The target was a DUF7832 domain-containing protein from a Gammaproteobacteria bacterium, possibly just one domain of it.

Here is its sequence: MSEPYAHITFGESRNAERLGAFVAWLVTNNLLESVFERTVDNAVARLKMQDMTGPEFLTTVLHGELSPRHLCTEGREFVETYFVSGAFEADYAQCDYKGDNDWVLFDELSPRISAAYRKDEAPVKVETPLQGTRARRTAKIISFPFGRK

The starting design was a 71-residue minibinder with two helices: SMKLRRALSVLMYNYQKFMDRRKKVEERKKKGKATPYELRRLAELEEIFREARRYYLMVLEEEIERLRRQQ

In silico complex, binder last:
């Protein structure tokens, strides 16, 4: 309870940048603890408007650490499953962006985090409604559009 | 302590970000190309650095007091 899930360490390559991107995802997906969130509501609003970056939120609002007290129950469960297991670091390792724009990094990383979060919430296969709405039409919006390559 | 080490890491990170940005903005000023946005961001980074320094000093004083009470 008192130990952080992660903290910045000066001198480690892109440590604050990747942890900051994860924090930005947690905040924009409304996983902060409610009392804490109200205490820092101005910073939350600035981050959601992209007027503040994830690393800035991490270092100025969270004082360089991500801890259970910052997160609601759902957030703690996700972090303990996804982040502590090393899955976040694996997803980060697949990102190609190497520059200094924190929101570009966030944009590449966010879909991977979101996909992991949906798995954590959906323990049962989702069935299509009733009847097999025309798979052809559904597949058109999902599968091969990325296949238009 | 862990809290003190973390506060130092935050301070050093924000110091480096401020100094790097100041250098870039001063180069652009010499070329007449520094924009109002760039100047505002530099001022914001300076404020962040100063807050990190203030916080670090506060944590350091707390640690010193804690050690004194253990004697």
């Amino acid at each position: 309870m008192s130990e952080p899930y992660a903290h910045i360490t000066f001198g480690e390559s892109r440590n604050a940048e990747r942890l900051g991107a994860f924090v930005a995802w947690l905040v924009t997906n409304n996983l902060l603890e409610s009392v804490f969130e109200r205490t820092v509501d101005n910073a939350v609003a600035r981050l959601k408007m992209q007027d503040m970056t994830g690393p800035e939120f991490l270092t100025t609002v969270l004082h360089g650490e991500l801890s259970p007290r910052h997160l609601c129950t759902e957030g703690r469960e996700f972090v303990e499953t996804y982040f502590v297991s090393g899955a976040f670091e694996a997803d980060y390792a697949q990102c190609d962006y190497k520059g200094d724009n924190d929101w570009v990094l966030f944009d590449e990383l966010s879909p991977r985090i979101s996909a992991a979060y949906r798995k954590d919430e959906a323990p049962v296969k989702v069935e299509t409604p009733l009847q097999g709405t025309r798979a052809r039409r559904t597949a058109k919006i999902i599968s091969f559009p990325f296949g238009r390559k | 302590s862990m809290k003190l080490r973390r506060a130092l890491s935050v301070l050093m990170y924000n110091y480096q970000k401020f100094m790097d940005r100041r250098k870039k903005v001063e180069e652009r000023k010499k070329k007449g190309k520094a924009t109002p946005y760039e100047l505002r961001r530099l001022a914001e980074l300076e404020e962040i650095f100063r807050e990190a320094r203030r916080y670090y000093l506060m944590v350091l004083e707390e640690e010193i007091e804690r050690l004194r009470r253990q004697q």

The site combined helices and loops. The target's helices supplied residues such as A16, R46, P55, E56, T59 and T60, while its loops added H7 through F10, H63 through E65, and D100. All the structures and outcomes here were computed by a structure prediction model rather than measured, so real binding could differ. Each variant made one replacement in the parent sequence, meaning the best design up to that point.

## Variant 1: K24→A

Honestly, the K24→A mutant looked like a wash in the prediction. This first-helix lysine had only grazed the target's D100, and alanine made no lasting contact, so there was apparently little to lose.

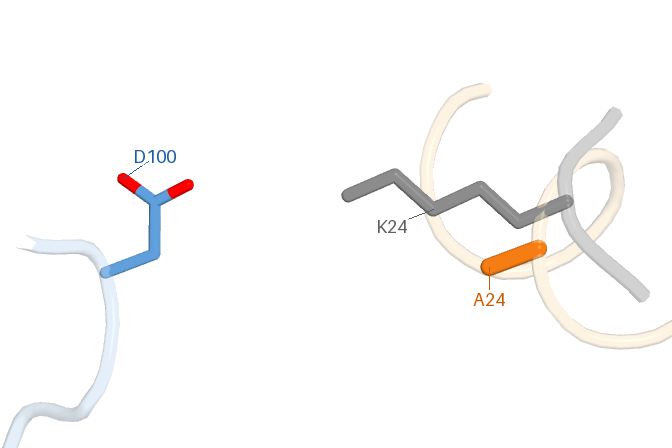
K24→A, with the old side chain in gray, the new one in orange and the target's D100 in blue. These views use one predicted model apiece and draw its polar contacts as dashes; the discussion ignores those that don't recur across predictions.

## Variant 2: R41→S

With R41→S, in the second helix, predicted binding weakened. Arginine had formed a salt bridge with the target's E56, which short, uncharged serine could not replace. That probably explained the drop, although contacts also shifted around the binder's R6 and S9.

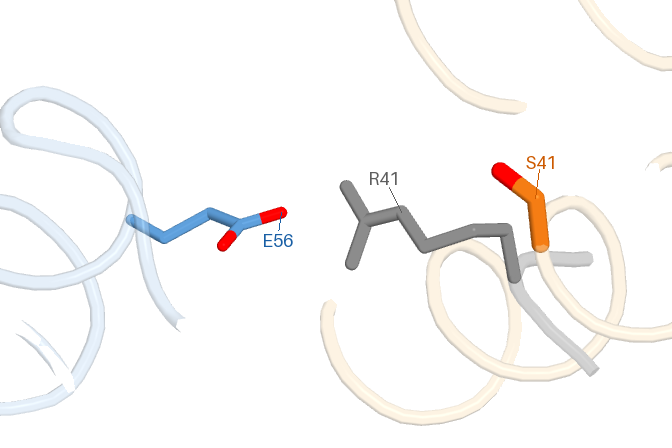
R41→S beside the target's E56.

## Variant 3: N14→T

Adding N14→T to the binder was expected to make little difference. On the first helix, asparagine had hydrogen-bonded to the target's T59. Threonine rested against that residue instead, apparently a fair exchange, and the binder's R6 picked up the target's P4.

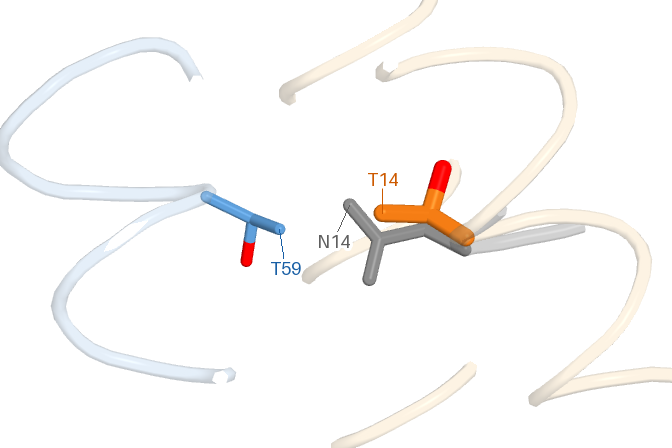
N14→T beside the target's T59.

## Variant 4: N14→F

For N14→F, the computed call was much weaker binding than the parent sequence. Where asparagine had bonded to the target's T59, a rigid, nonpolar ring may have been hard to accommodate, but the binder could no longer be placed reliably.

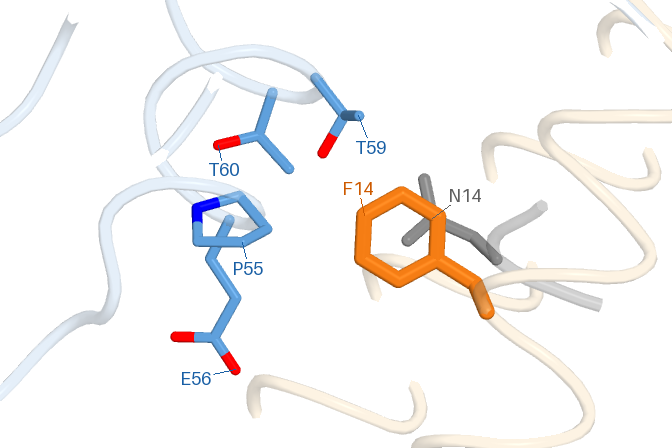
N14→F near the target's P55, E56, T59 and T60.

## Variant 5: V10→I

The V10→I mutant looked about even in the model. This first-helix valine had nestled against the target's I8 and T59. Isoleucine kept I8 and traded T59 for the target's H63 and G64, suggesting room for a slightly larger hydrophobic group.

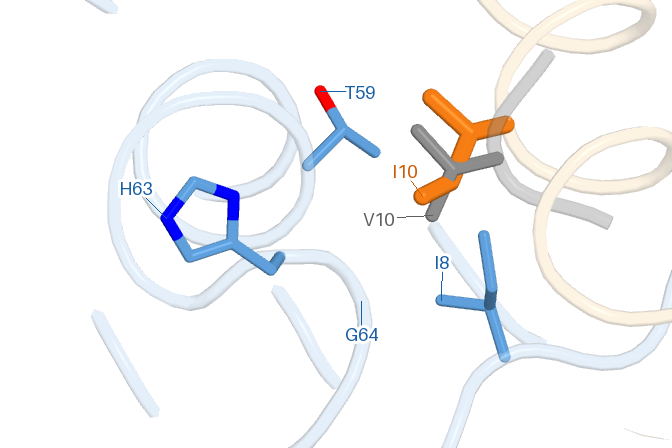
V10→I among the target's I8, T59, H63 and G64.

## Variant 6: Q16→E

With Q16→E, predicted binding held steady. Both side chains lay against the target's F10 from the first helix, so their shared shape probably mattered more than charge.

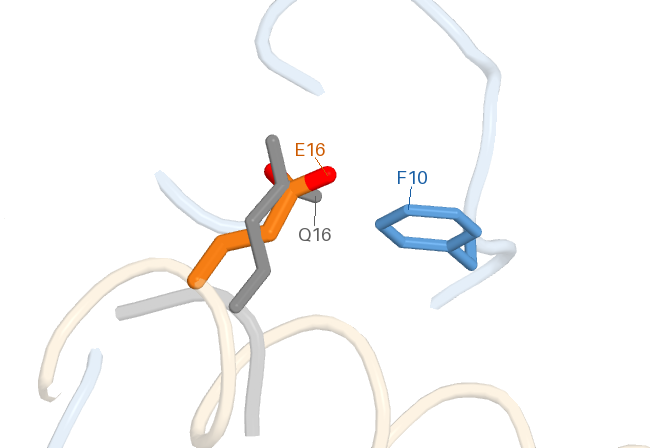
Q16→E beside the target's F10.

## Variant 7: Y55→H

Putting Y55→H into the second helix left expected binding about the same. Neither ring held a consistent contact with the target in this comparison.

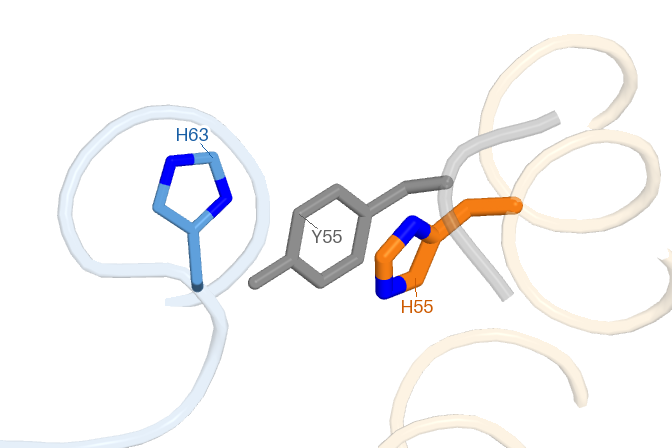
Y55→H near the target's H63.

## Variant 8: V10→Y

The verdict on V10→Y was a large loss in predicted binding. Valine had fitted against the target's I8 and T59, whereas tyrosine gave no trustworthy arrangement of the complex. Since isoleucine had been tolerated, the bulky ring likely exceeded the available space.

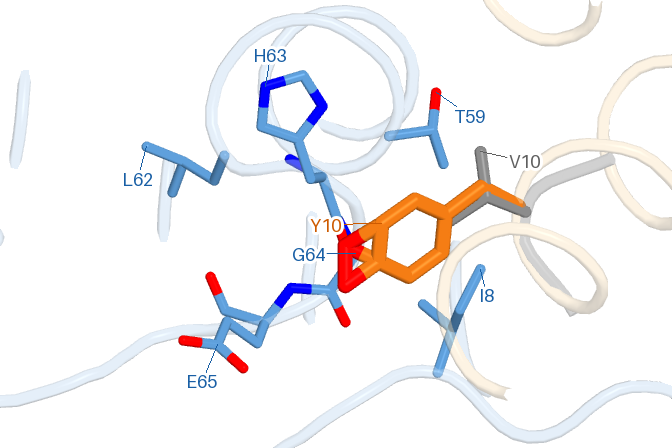
V10→Y near the target's I8, T59 and L62 through E65.

## Variant 9: E44→F

Honestly, the E44→F mutant looked like an improvement in the prediction. Glutamate, on the second helix, had merely brushed the target's R46, while phenylalanine settled against both R46 and the target's E56. An aromatic face can cover the carbon portions of charged side chains, and removing a negative charge near E56 may also have helped. This variant became the parent sequence.

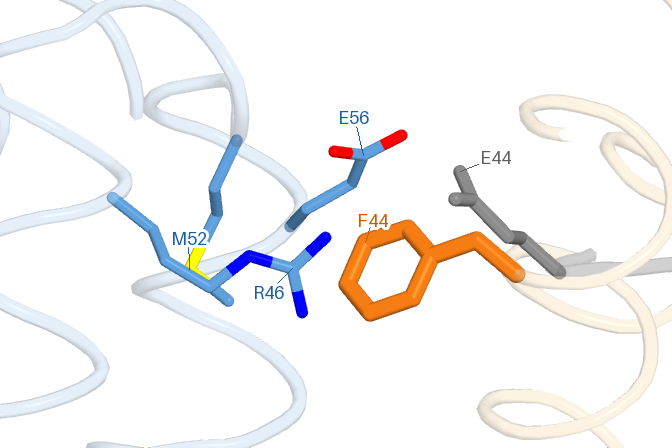
E44→F near the target's R46, M52 and E56.

## Variant 10: I48→K

With I48→K, modelled binding weakened sharply. This second-helix isoleucine had touched the target's E56 and T60, but lysine kept only T60. No salt bridge formed despite the nearby acid, suggesting that compact hydrophobic packing suited this spot better than charge.

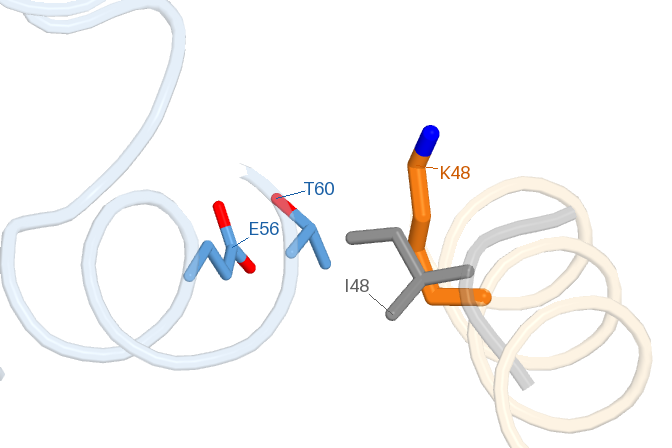
I48→K beside the target's E56 and T60.

## Variant 11: F44→A

Introducing F44→A was expected to make binding far weaker. Alanine lost the ring's contacts with the target's R46 and E56, presumably because a methyl group could not reach. Elsewhere, the binder's R6 left the target's G64, and a new salt bridge from the binder's K17 to the target's D102 did not compensate.

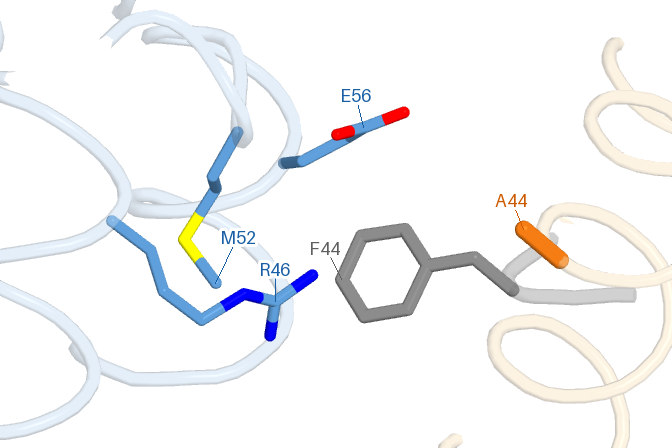
F44→A near the target's R46, M52 and E56.

## Variant 12: Y13→E

For Y13→E, computed binding fell far below that of the parent sequence. This first-helix tyrosine had spanned the target's A16, P55 and T59, and with glutamate the binder's placement became uncertain. Exchanging a broad ring for a charge against those uncharged residues was probably costly.

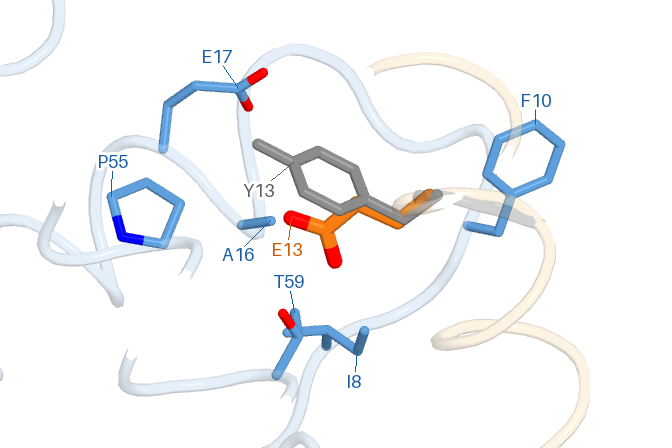
Y13→E laid onto the earlier design's pose, near target residues including A16, E17, P55 and T59.

## Variant 13: R41→Y

The R41→Y mutant looked like a big step backward in the model. No dependable pose emerged, so I could only infer the cause: tyrosine lacked the positive charge that had paired with the target's E56.

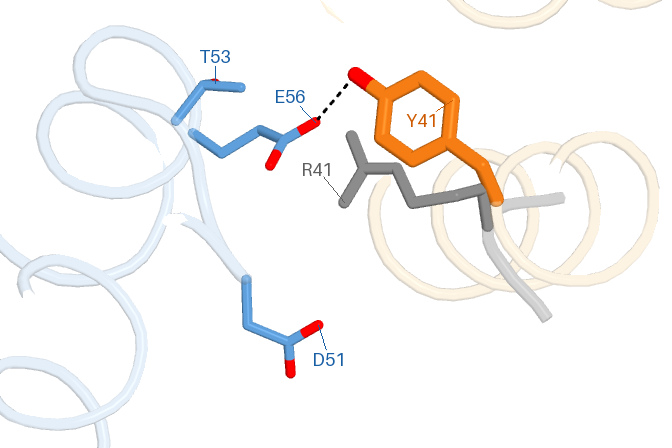
R41→Y near the target's D51, T53 and E56.

## Variant 14: R6→W

With R6→W, early in the first helix, predicted binding weakened. Arginine had lain along the target's H7, G64 and E65, forming a salt bridge with E65. Tryptophan touched the target's P4, H7 and E65 and hydrogen-bonded to H7, but apparently that did not repay the lost charge pair.

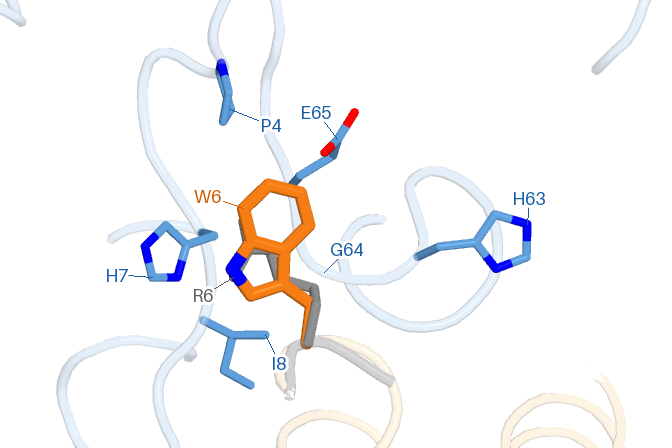
R6→W near the target's P4, H7, I8 and H63 through E65.

## Variant 15: R41→N

Adding R41→N was expected to weaken binding greatly, and the model could not settle on a convincing complex. Like serine and tyrosine, asparagine offered no charge for the target's E56, which suggested that polarity alone was insufficient.

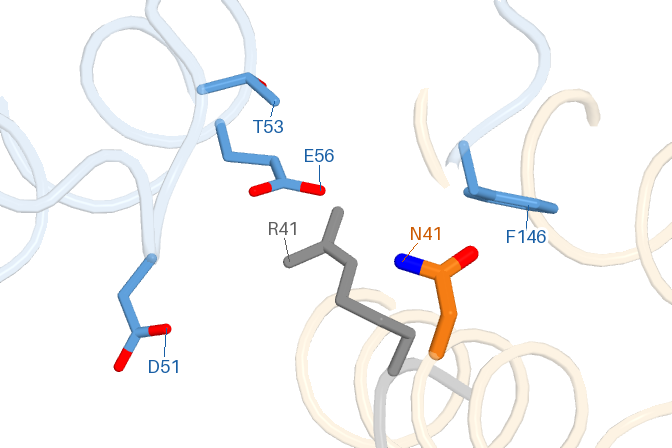
R41→N near the target's D51, T53, E56 and F146.

## Variant 16: R69→K

The call for R69→K was essentially unchanged predicted binding. Near the end of the second helix, neither side chain engaged the target in any sustained way.

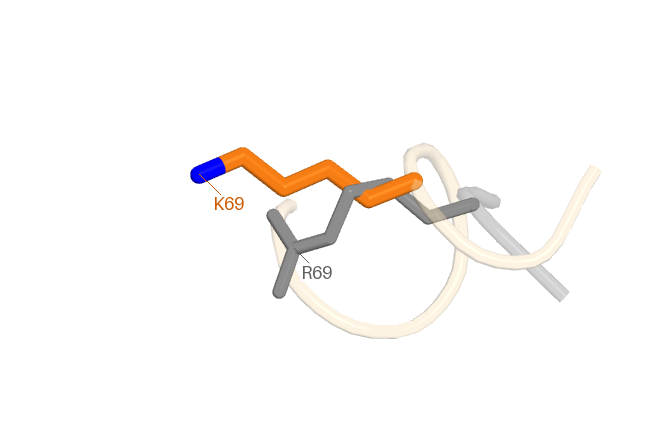
R69→K, with no target residue close enough to be drawn.

## Variant 17: Y55→L

Frankly, the Y55→L mutant looked like a step backward in the prediction. In the parent sequence carrying F44, tyrosine leaned on the target's H63, a contact leucine lost. The binder's V10 and N14 also let go of the target's T59, while its R6 shifted from the target's G64 to P4. Histidine had been tolerated in the earlier background, so perhaps a ring here helped seat the binder.

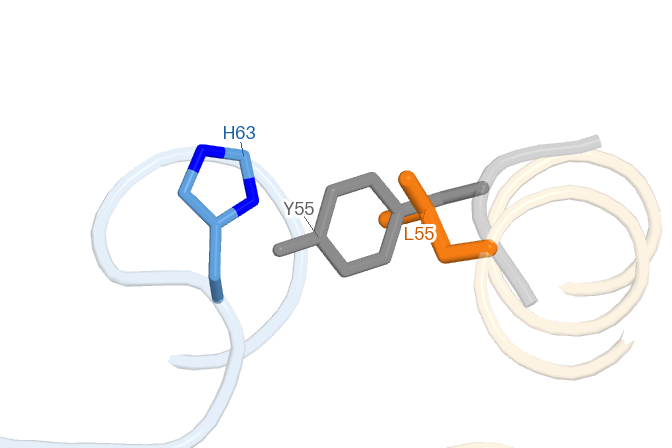
Y55→L near the target's H63.

## Variant 18: F44→L

With F44→L, computed binding dropped steeply. Phenylalanine had pressed against the target's R46 and E56, whereas leucine only skimmed those and the target's D51. The binder's R6 also lost the target's G64. Taken with alanine, this suggested that the ring's reach and flat face mattered beyond simple hydrophobicity.

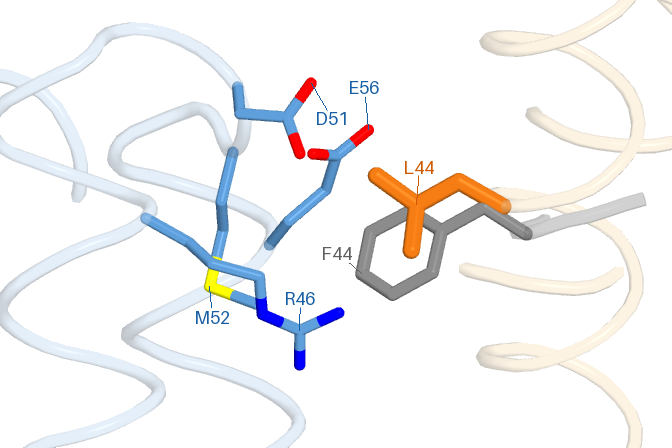
F44→L near the target's R46, D51, M52 and E56.

## Variant 19: N14→R

Adding N14→R to the binder was expected to make binding tighter. Arginine kept a hydrogen bond to the target's T59 and also lay against it. Unlike phenylalanine, it combined flexibility with a polar tip, which may have let it do both jobs. Meanwhile, the binder's Y13 gained the target's E17, though its R6 and I48 lost the target's G64 and T60, respectively. The replacement was kept.

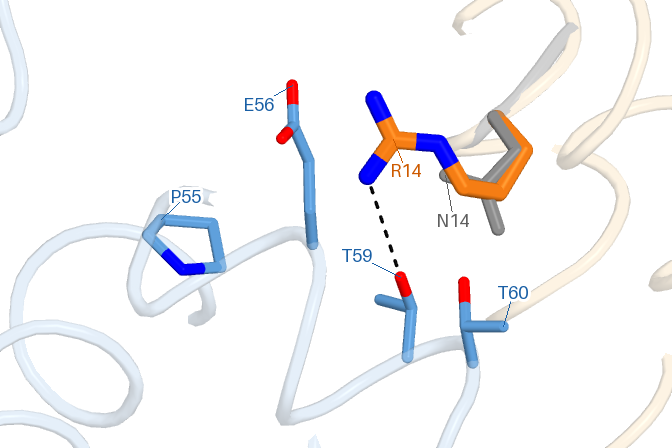
N14→R near the target's P55, E56, T59 and T60.

## The resulting design

The best design overall carried E44→F and N14→R. Its predicted binding was far better than at the start, and its interface was modelled with confidence.

Here is its sequence: SMKLRRALSVLMYRYQKFMDRRKKVEERKKKGKATPYELRRLAFLEEIFREARRYYLMVLEEEIERLRRQQ

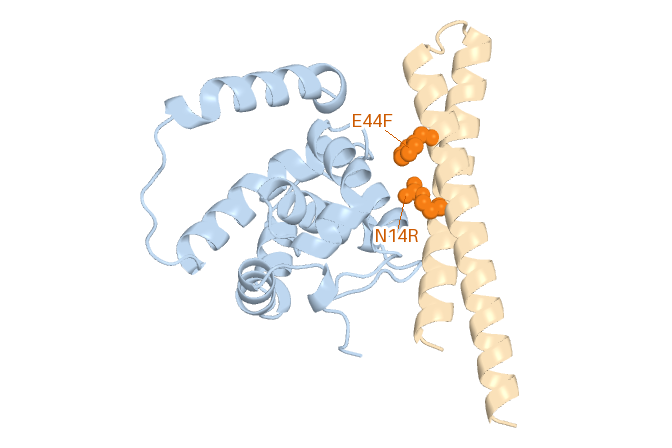
The whole final complex, with the target in pale blue, the binder in pale orange and the side chains from N14→R and E44→F as orange spheres.

So what did this target want from a binder? On the second helix, the predictions favored three side chains around the target's E56: a positively charged R41, a hydrophobic I48, and an aromatic F44 that also covered the target's R46. A ring at binder position 55, near the target's H63, seemed useful too.

On the first helix, they favored arginine at 6 for the target's E65, valine or isoleucine at 10 against the target's I8, and tyrosine at 13 across the target's A16 and T59. Position 14 did best with arginine, both packing and hydrogen-bonding. The binder's S9 and M12 made contacts but went untested, while positions 16, 24 and 69 each tolerated the one replacement tried.

The predictions argued against removing the binder's positive charge at 6 or 41, putting bulky rings at 10 or 14, placing glutamate at 13 or lysine at 48, and trading the rings at 44 or 55 for smaller aliphatic side chains.